Engineer: The target is an HTH marR-type domain-containing protein from Actinomycetes.

Target sequence: MASKKMGVSTTGDWDTWLRFFATGLAASARDTEARLLELLAVQTRSKERIRQARLRADNAMRLVDFALDRPIFTVRQVERALEVTCPRANSLVRQLVDLGILRQFDEGSCSREFAAPDVVAVLLRP

Starting minibinder: RRLEILLLAWRALIRALKRRARNGDDDGRVTRALLLFVFYNFAQRNGGDDDDDEIEAAARRISR

Folding the sequences together gives this model.
């Protein structure tokens, strides 16, 4: 009787709703898969760029991996995550900015935030 | 607010994947983080969402 009182529900409405929900959820899952594959491509490209530049690979590679889950970050966060000094963290970030892997996030000499723009693009892609 | 939640869910997922890759065992974190991110994207596609606080809390728990 609740379906009659609410005015619209029928047996066919439940079937339609379930199909809509399942279809939407499956599409969202496929989209997430696509984003993860795109992220792997970004990681691979970034690490190859580091190799070609002949940087000291271990810390630069660790910074790339750090940026995968924290694509917008401060130098202090890099210091903590990689367990390096502030001058070393600044040097690593600068090296990856020079390679185009990182970018100073907007705005001037006052900003100490950096981004991995290719990672951000994967996350924010429609 | 939505960007912050998206970043938290993303971080939870990628960190869970990293933990699984390093240790082989993630206490179900990858599954939970993946479902959270998939559901958040599904909810975003279907209009505004009053579940943002619950999604944020779940992402933080998974990230611990």
């Amino acid at each position: 009787m609740a379906s009659k009182k609410m005015g619209v529900s029928t047996t066919g409405d439940w079937d339609t709703w379930l199909r809509f929900f399942a279809t939407g959820l499956a599409a969202s899952a496929r989209d997430t898969e696509a984003r993860l594959l795109e992220l792997l491509a970004v990681q691979t490209r970034s690490k190859e760029r580091i190799r070609q530049a002949r940087l000291r690979a271990d810390n630069a590679m660790r910074l790339v991996d750090f940026a995968l889950d924290r694509p917008i970050f401060t130098v202090r966060q890099v210091e903590r995550a990689l367990e390096v000094t502030c001058p070393r963290a600044n040097s690593l970030v600068r090296q990856l900015v020079d390679l185009g892997i990182l970018r100073q996030f907007d705005e001037g000499s006052c900003s100490r935030e950096f981004a991995a723009p290719d990672v951000v693009a994967v996350l924010l892609r429609p | 607010r939505r960007l912050e939640i998206l970043l938290l869910a993303w971080r939870a997922l990628i960190r869970a994947l990293k933990r699984r890759a390093r240790n082989g065992d993630d206490d179900g974190r990858v599954t939970r983080a993946l479902l959270l991110f998939v559901f958040y994207n599904f909810a975003q596609r279907n209009g505004g969402d009053d579940d943002d606080d619950e999604i944020e809390a779940a992402a933080r728990r998974i990230s611990r």

Analyst: All structures and binding effects here are computed predictions; none is measured.

Engineer: The first swap is L13F, in the binder's first helix, where Leu13 rests against the target's Leu36. Suppose it were present. Would this become a poorer binder?

Analyst: Yes, a much poorer one in the prediction. No reliable bound arrangement emerges, so the new contacts are unknown. Phenylalanine is still hydrophobic, but its rigid ring may be too bulky here. The starting design remains the baseline.

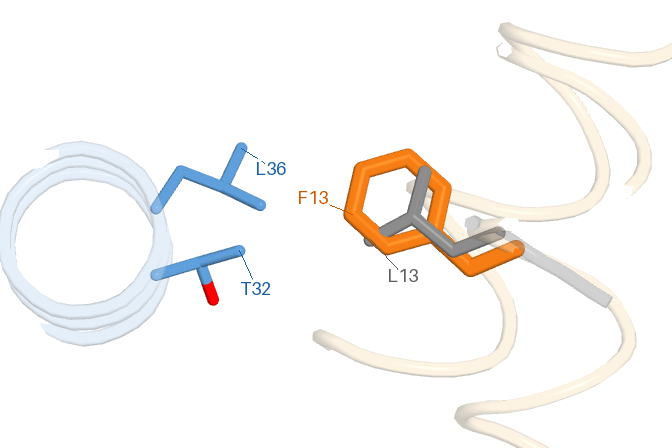
The L13F swap near the target's Thr32 and Leu36, with the old side chain gray, the new one orange and target residues blue. Only one of the repeated predictions is pictured each time, with dashes for its possible hydrogen bonds; the text goes by what most predictions agree on, which may be fewer bonds.

Engineer: Val38, in the binder's second helix, touches the target's Ser28, Ala29 and Thr32, and its backbone hydrogen-bonds to Ser28. Would V38Y leave it binding any differently from the baseline?

Analyst: Yes, it is predicted to bind far more weakly, and the complex becomes uncertain. Valine lies close against small side chains on a target helix, which probably leaves no room for tyrosine.

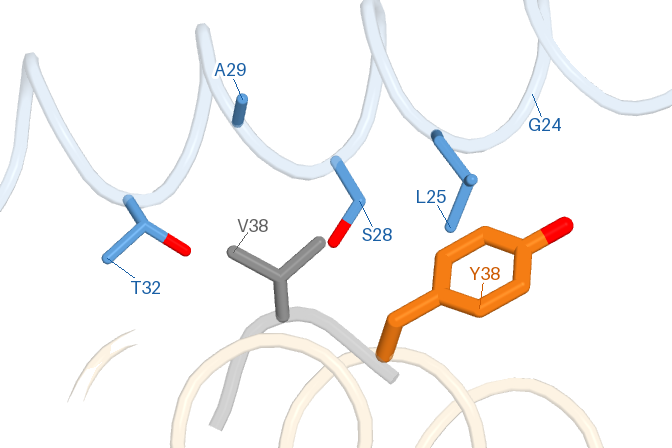
V38Y beside the target's Gly24, Leu25, Ser28, Ala29 and Thr32.

Engineer: The binder's Lys18, in the first helix, lies against the target's Asp65, hydrogen-bonds to its backbone and forms a salt bridge with Asp69. Is K18L an upgrade or a downgrade?

Analyst: A large predicted downgrade, with no dependable placement on the target. Leucine offers neither a positive charge nor a side-chain hydrogen bond, so it likely suits this acidic patch poorly.

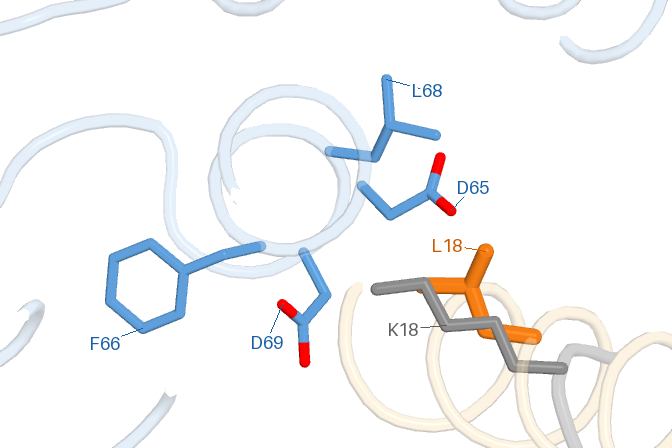
K18L with the target's Asp65, Phe66, Leu68 and Asp69.

Engineer: Phe37, in the binder's second helix, sits against the target's Thr32, Arg35 and Leu123. If F37E were made, would you call the result stronger or weaker?

Analyst: Much weaker, as modelled, and its position on the target is unresolved. Glutamate could in principle pair with Arg35, but that apparently cannot replace a broad nonpolar ring beside Leu123.

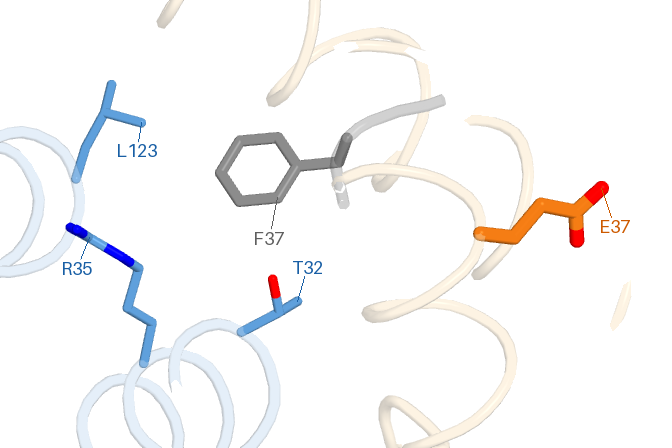
The F37E variant overlaid on the baseline's pose, near the target's Thr32, Arg35 and Leu123.

Engineer: Arg11, in the binder's first helix, leans on the target's Asp69 and Arg70, close to the latter's like charge. Would R11N make it a poorer binder?

Analyst: Yes, far poorer by prediction, without a trustworthy complex. Asparagine removes the possible repulsion, but it also gives up reach and a positive charge near Asp69, and it favors helices less. Those losses may matter more.

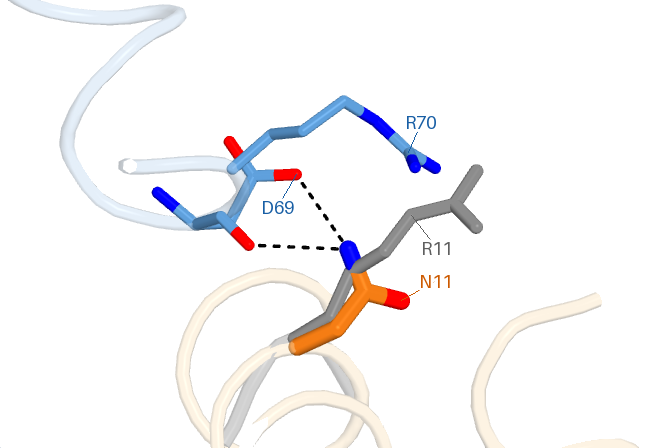
R11N next to the target's Asp69 and Arg70.

Engineer: This step pairs L7Y with N41A. The binder's Leu7, in the first helix, contacts the target's Leu123, while Asn41, in the second, only grazes Ser28, Asp31, Thr32 and Arg35. Would binding differ?

Analyst: Yes, it is expected to be much weaker, and no convincing pose appears. Tyrosine might crowd Leu123, or alanine might remove a useful polar group. With both changed together, neither can take the blame alone.

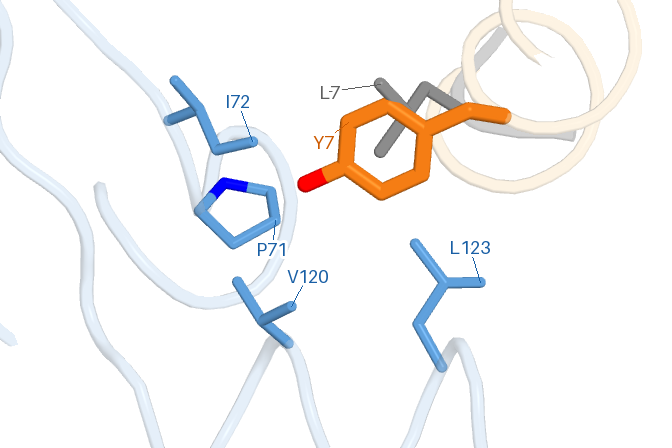
L7Y, with the variant overlaid on the baseline's pose, near the target's Pro71, Ile72, Val120 and Leu123.

Engineer: Back to the binder's Phe37, against the target's Thr32, Arg35 and Leu123. Is F37N an upgrade or a downgrade?

Analyst: A steep computed downgrade, again with no settled pose. Neutral asparagine fares badly just as charged glutamate does, which points to the missing hydrophobic ring as the shared problem.

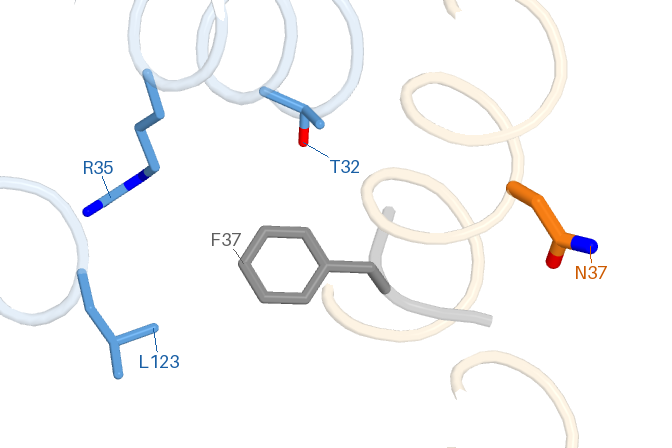
The F37N variant overlaid on the baseline's pose, beside the target's Thr32, Arg35 and Leu123.

Engineer: Leu34, in the binder's second helix, just brushes the target's Thr32. Would you call L34F stronger or weaker?

Analyst: Stronger, in the prediction. Phe34 settles against the target's Ala29, Thr32 and Leu36, although the binder's Phe37 loses its contact with Arg35. The ring seems to fill space that leucine leaves open. L34F joins the baseline.

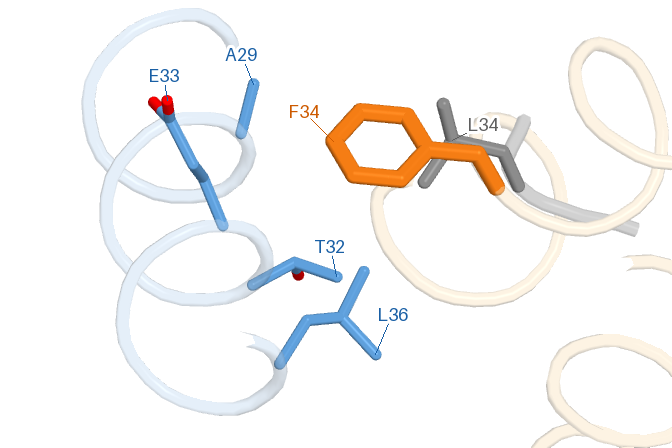
L34F among the target's Ala29, Thr32, Glu33 and Leu36.

Engineer: Suppose F34E replaced that ring, which now covers the target's Ala29, Thr32 and Leu36. Would the design become a poorer binder?

Analyst: Yes, a far poorer one as modelled, with no credible bound structure. Glutamate would bring a charge to a largely nonpolar patch, near the target's similarly charged Glu33, which plausibly explains it. Phe34 stays.

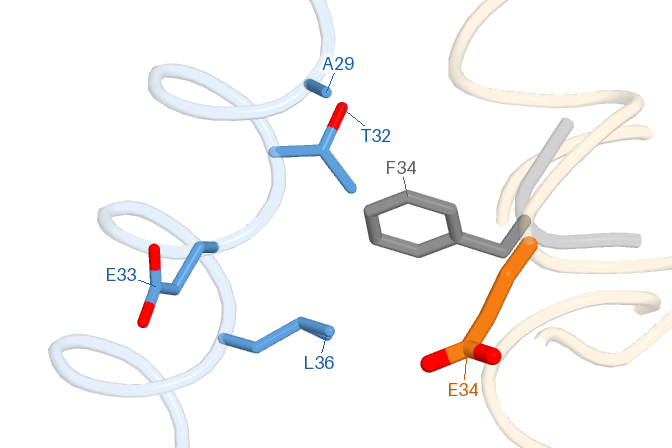
F34E among the target's Ala29, Thr32, Glu33 and Leu36.

Engineer: Gly48 is in a binder loop and has no consistent contact with the target. Would G48Y change binding?

Analyst: No, predicted binding is essentially the same. Tyr48 only skims the target's Phe20, probably too lightly to count for much. Elsewhere, the binder's Asn41 gains a hydrogen bond to the target's Asp31, and Val38 loses a contact it has with Leu25 in the baseline. The swap is not kept at this step.

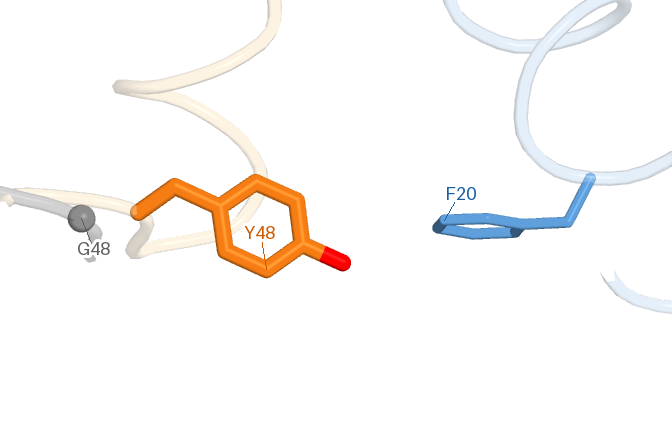
G48Y near the target's Phe20.

Engineer: The binder's Lys18 still hydrogen-bonds to the backbone of the target's Asp65 and pairs with Asp69. Is K18Y an upgrade or a downgrade?

Analyst: A major predicted downgrade. Tyr18 keeps the hydrogen bond and rests on Asp65, but the salt bridge is gone. The binder's Trp10 also gains contact with the target's Leu36, while Val38 loses Leu25. As with leucine, the missing charge is a likely cause.

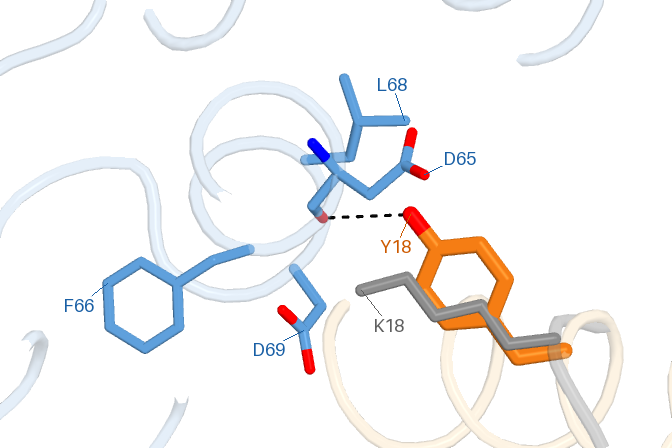
K18Y with the target's Asp65, Phe66, Leu68 and Asp69.

Engineer: Arg15, in the binder's first helix, lies against the target's Asp69. With R15A, would you call it stronger or weaker?

Analyst: Weaker, according to the prediction. Ala15 hardly reaches Asp69. Alanine suits a helix well, so the cost probably comes from losing a long, positive side chain beside that acid. Arg15 stays.

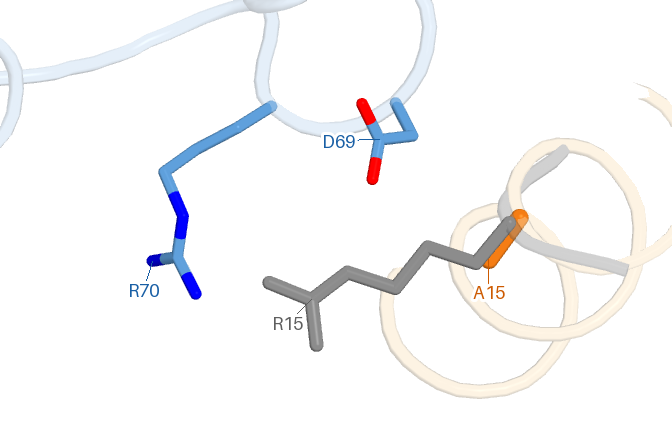
R15A next to the target's Asp69 and Arg70.

Engineer: The binder's Val38 nestles against the target's Leu25, Ser28, Ala29 and Thr32, with its backbone hydrogen bond to Ser28. Would V38D make a poorer binder?

Analyst: Yes, predicted binding falls sharply, and the pose is unreliable. Aspartate is close to valine in size, but burying its charge would be costly. Together with tyrosine, this suggests the site needs something both compact and nonpolar.

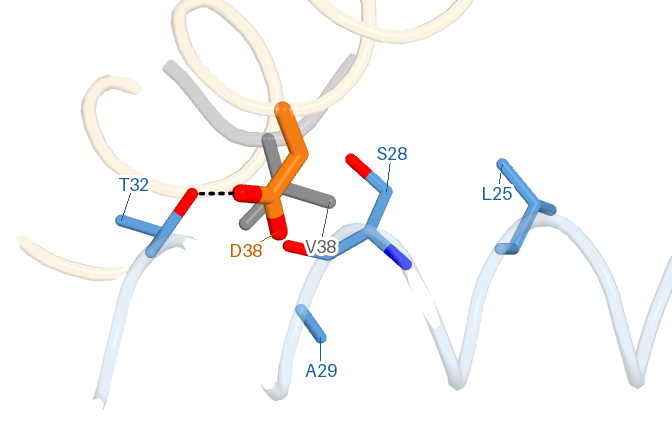
V38D beside the target's Leu25, Ser28, Ala29 and Thr32.

Engineer: The binder's Asn41 makes only glancing contact with the target's Ser28 and Thr32. Would N41Q leave binding any different?

Analyst: Yes, it is predicted to bind more strongly. Gln41 itself only brushes the target's Ser28, Asp31 and Arg35, so its own contacts don't explain the gain. The binder's Arg45 now hydrogen-bonds to Ser28, while Val38's backbone no longer does. That rearrangement may help, as may glutamine's greater preference for helices. N41Q enters the baseline.

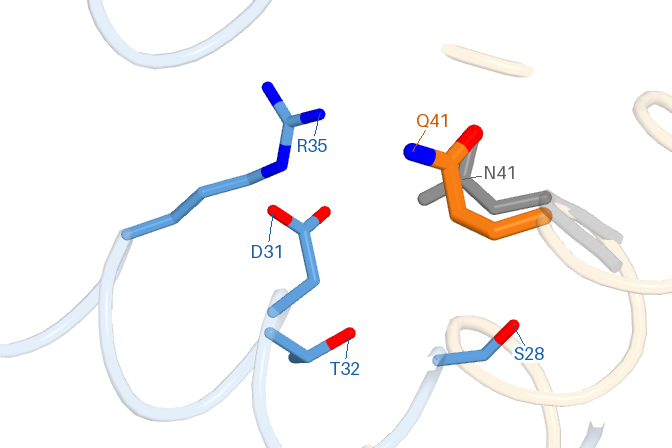
N41Q near the target's Ser28, Asp31, Thr32 and Arg35.

Engineer: Now L13A comes with F37L. The binder's Leu13 touches the target's Leu36, and Phe37 touches Thr32 and Leu123. Upgrade or downgrade?

Analyst: A large downgrade in the prediction, with no well-defined complex. Both swaps stay nonpolar but shrink the side chain, possibly leaving gaps in the interface. Their separate effects are unknown.

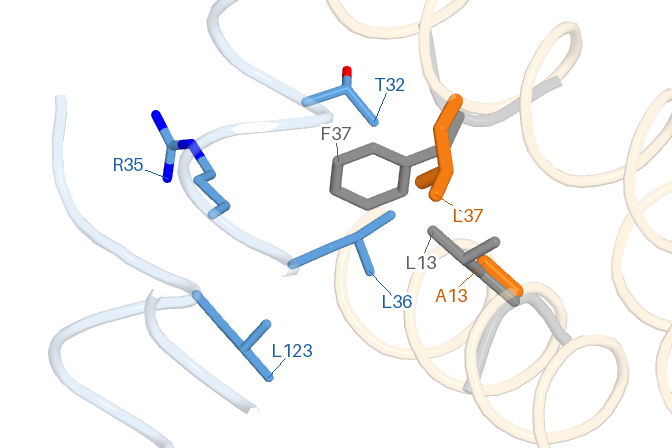
F37L and L13A with the target's Thr32, Arg35, Leu36 and Leu123.

Engineer: Take R11Q together with Q41F. The binder's Arg11 lies against the target's Asp69 and like-charged Arg70, while Gln41 grazes Ser28, Asp31 and Arg35. Stronger or weaker?

Analyst: Far weaker, as computed. Gln11 scarcely meets Asp69 and Arg70, while Phe41 rests on Arg35. The binder's Leu7 gains contact with the target's Pro71, Arg15 forms a salt bridge with Asp69, and Val38 regains its backbone bond to Ser28, so added contacts need not mean improvement. Losing Arg11 would fit the R11N result, but a ring at polar position 41 could also be responsible.

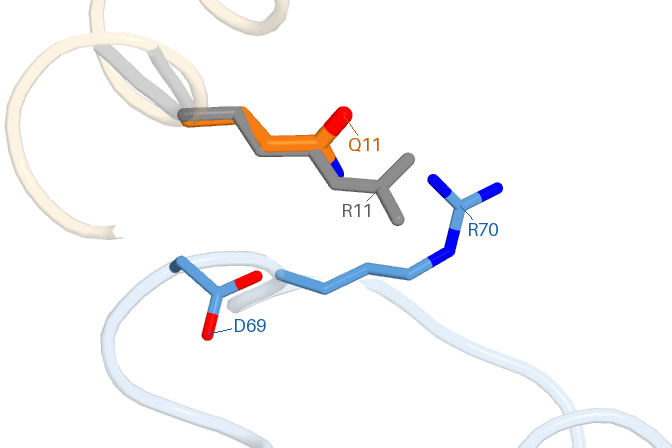
R11Q next to the target's Asp69 and Arg70.

Engineer: Suppose L17I and G48Y were both present. Leu17, in the binder's first helix, contacts the target's Leu36, and the loop's Gly48 makes no lasting contact. Would it be a poorer binder?

Analyst: No, a better one by prediction. Ile17 still meets Leu36, Tyr48 lightly touches the target's Phe20, and the binder's Phe42 now also rests on Phe20. Packing may be a little better fitted at either site. G48Y alone is neutral on an earlier baseline, but L17I is never tried alone, so the credit stays with the pair. Both are carried forward.

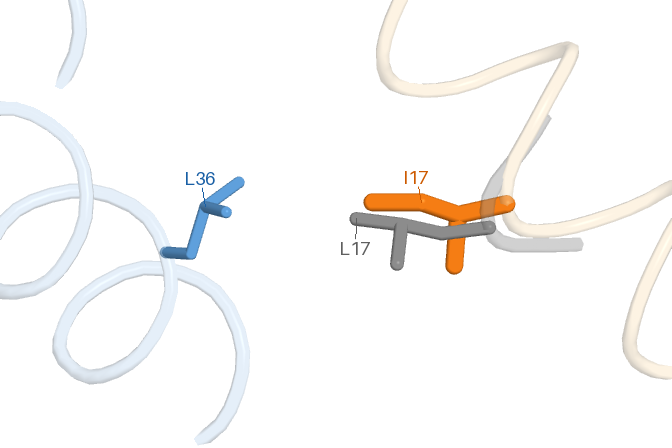
L17I beside the target's Leu36.

Engineer: Would K18Q change binding, given the binder's Lys18 with its hydrogen bond to the target's Asp65 backbone and its salt bridge to Asp69?

Analyst: Yes, it is expected to bind more weakly. Gln18 keeps the hydrogen bond but loses the salt bridge, and the binder's Arg15 pairs with Asp69 instead. That, and glutamine's flexible polar chain, may explain why the loss is milder than with leucine or tyrosine. All three uncharged replacements lose ground, so Lys18 stays.

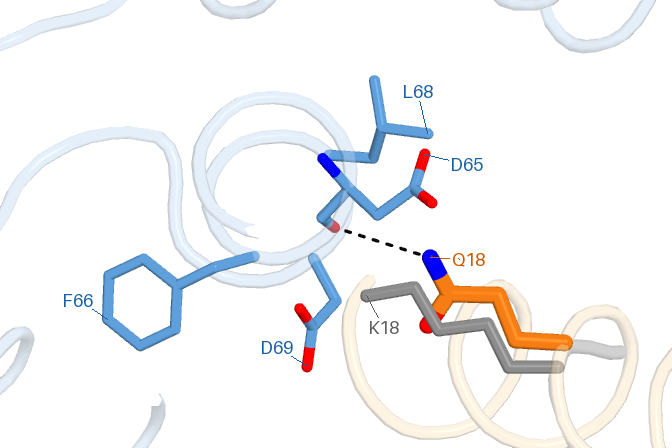
K18Q with the target's Asp65, Phe66, Leu68 and Asp69.

Engineer: Leu3, near the start of the binder's first helix, only brushes the target's Leu124. Is L3Q an upgrade or a downgrade?

Analyst: Neither; the prediction is a sideways move. Gln3 touches Leu124 just as faintly, so this position at the rim seems to contribute little. The baseline keeps Leu3.

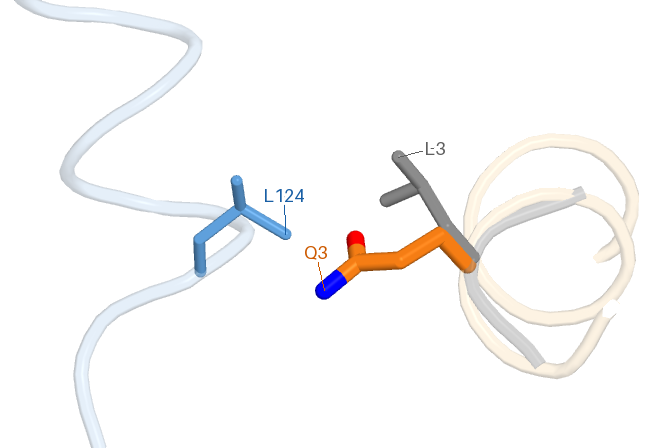
L3Q near the target's Leu124.

Engineer: Which design comes out best overall?

Analyst: The one carrying L17I, L34F, N41Q and G48Y. It is predicted to bind far better than the start, and its interface is modelled with confidence.

Final sequence: RRLEILLLAWRALIRAIKRRARNGDDDGRVTRAFLLFVFYQFAQRNGYDDDDDEIEAAARRISR

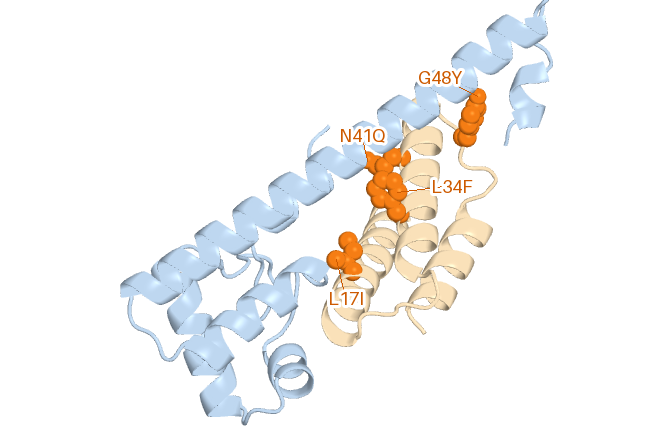
The whole final complex, with the target pale blue, the binder pale orange and the side chains that differ from the start as orange spheres.

Engineer: So what does this target want from a binder?

Analyst: The predictions favor two helices presenting closely fitted hydrophobic side chains. On the first, the binder's Leu6, Leu7, Trp10, Leu13, Ile14 and Ile17 cover the target's Leu36, Leu39, Leu68 and Leu123, and Trp10 hydrogen-bonds to the Leu68 backbone. On the second, aromatic rings at 34 and 37 and a compact valine at 38 surround the target's Thr32, while Phe42 covers Phe20, Phe21, Gly24 and Leu25. Leu6, Trp10, Ile14 and Phe42 are never swapped, so their importance is inferred from contacts alone.

Beside that core, the predictions favor long, positive side chains at binder positions 11, 15 and 18, facing the target's Asp69, even with Arg70 nearby. They prefer glutamine to asparagine at 41, and in the final model the binder's Arg45 bonds to the target's Ser28 and Asp31. Positions 3 and 48 appear more tolerant. The changes to avoid are large rings at 13 or 38, acids at 34, 37 or 38, a small polar residue at 37, and loss of the positive charges facing Asp69.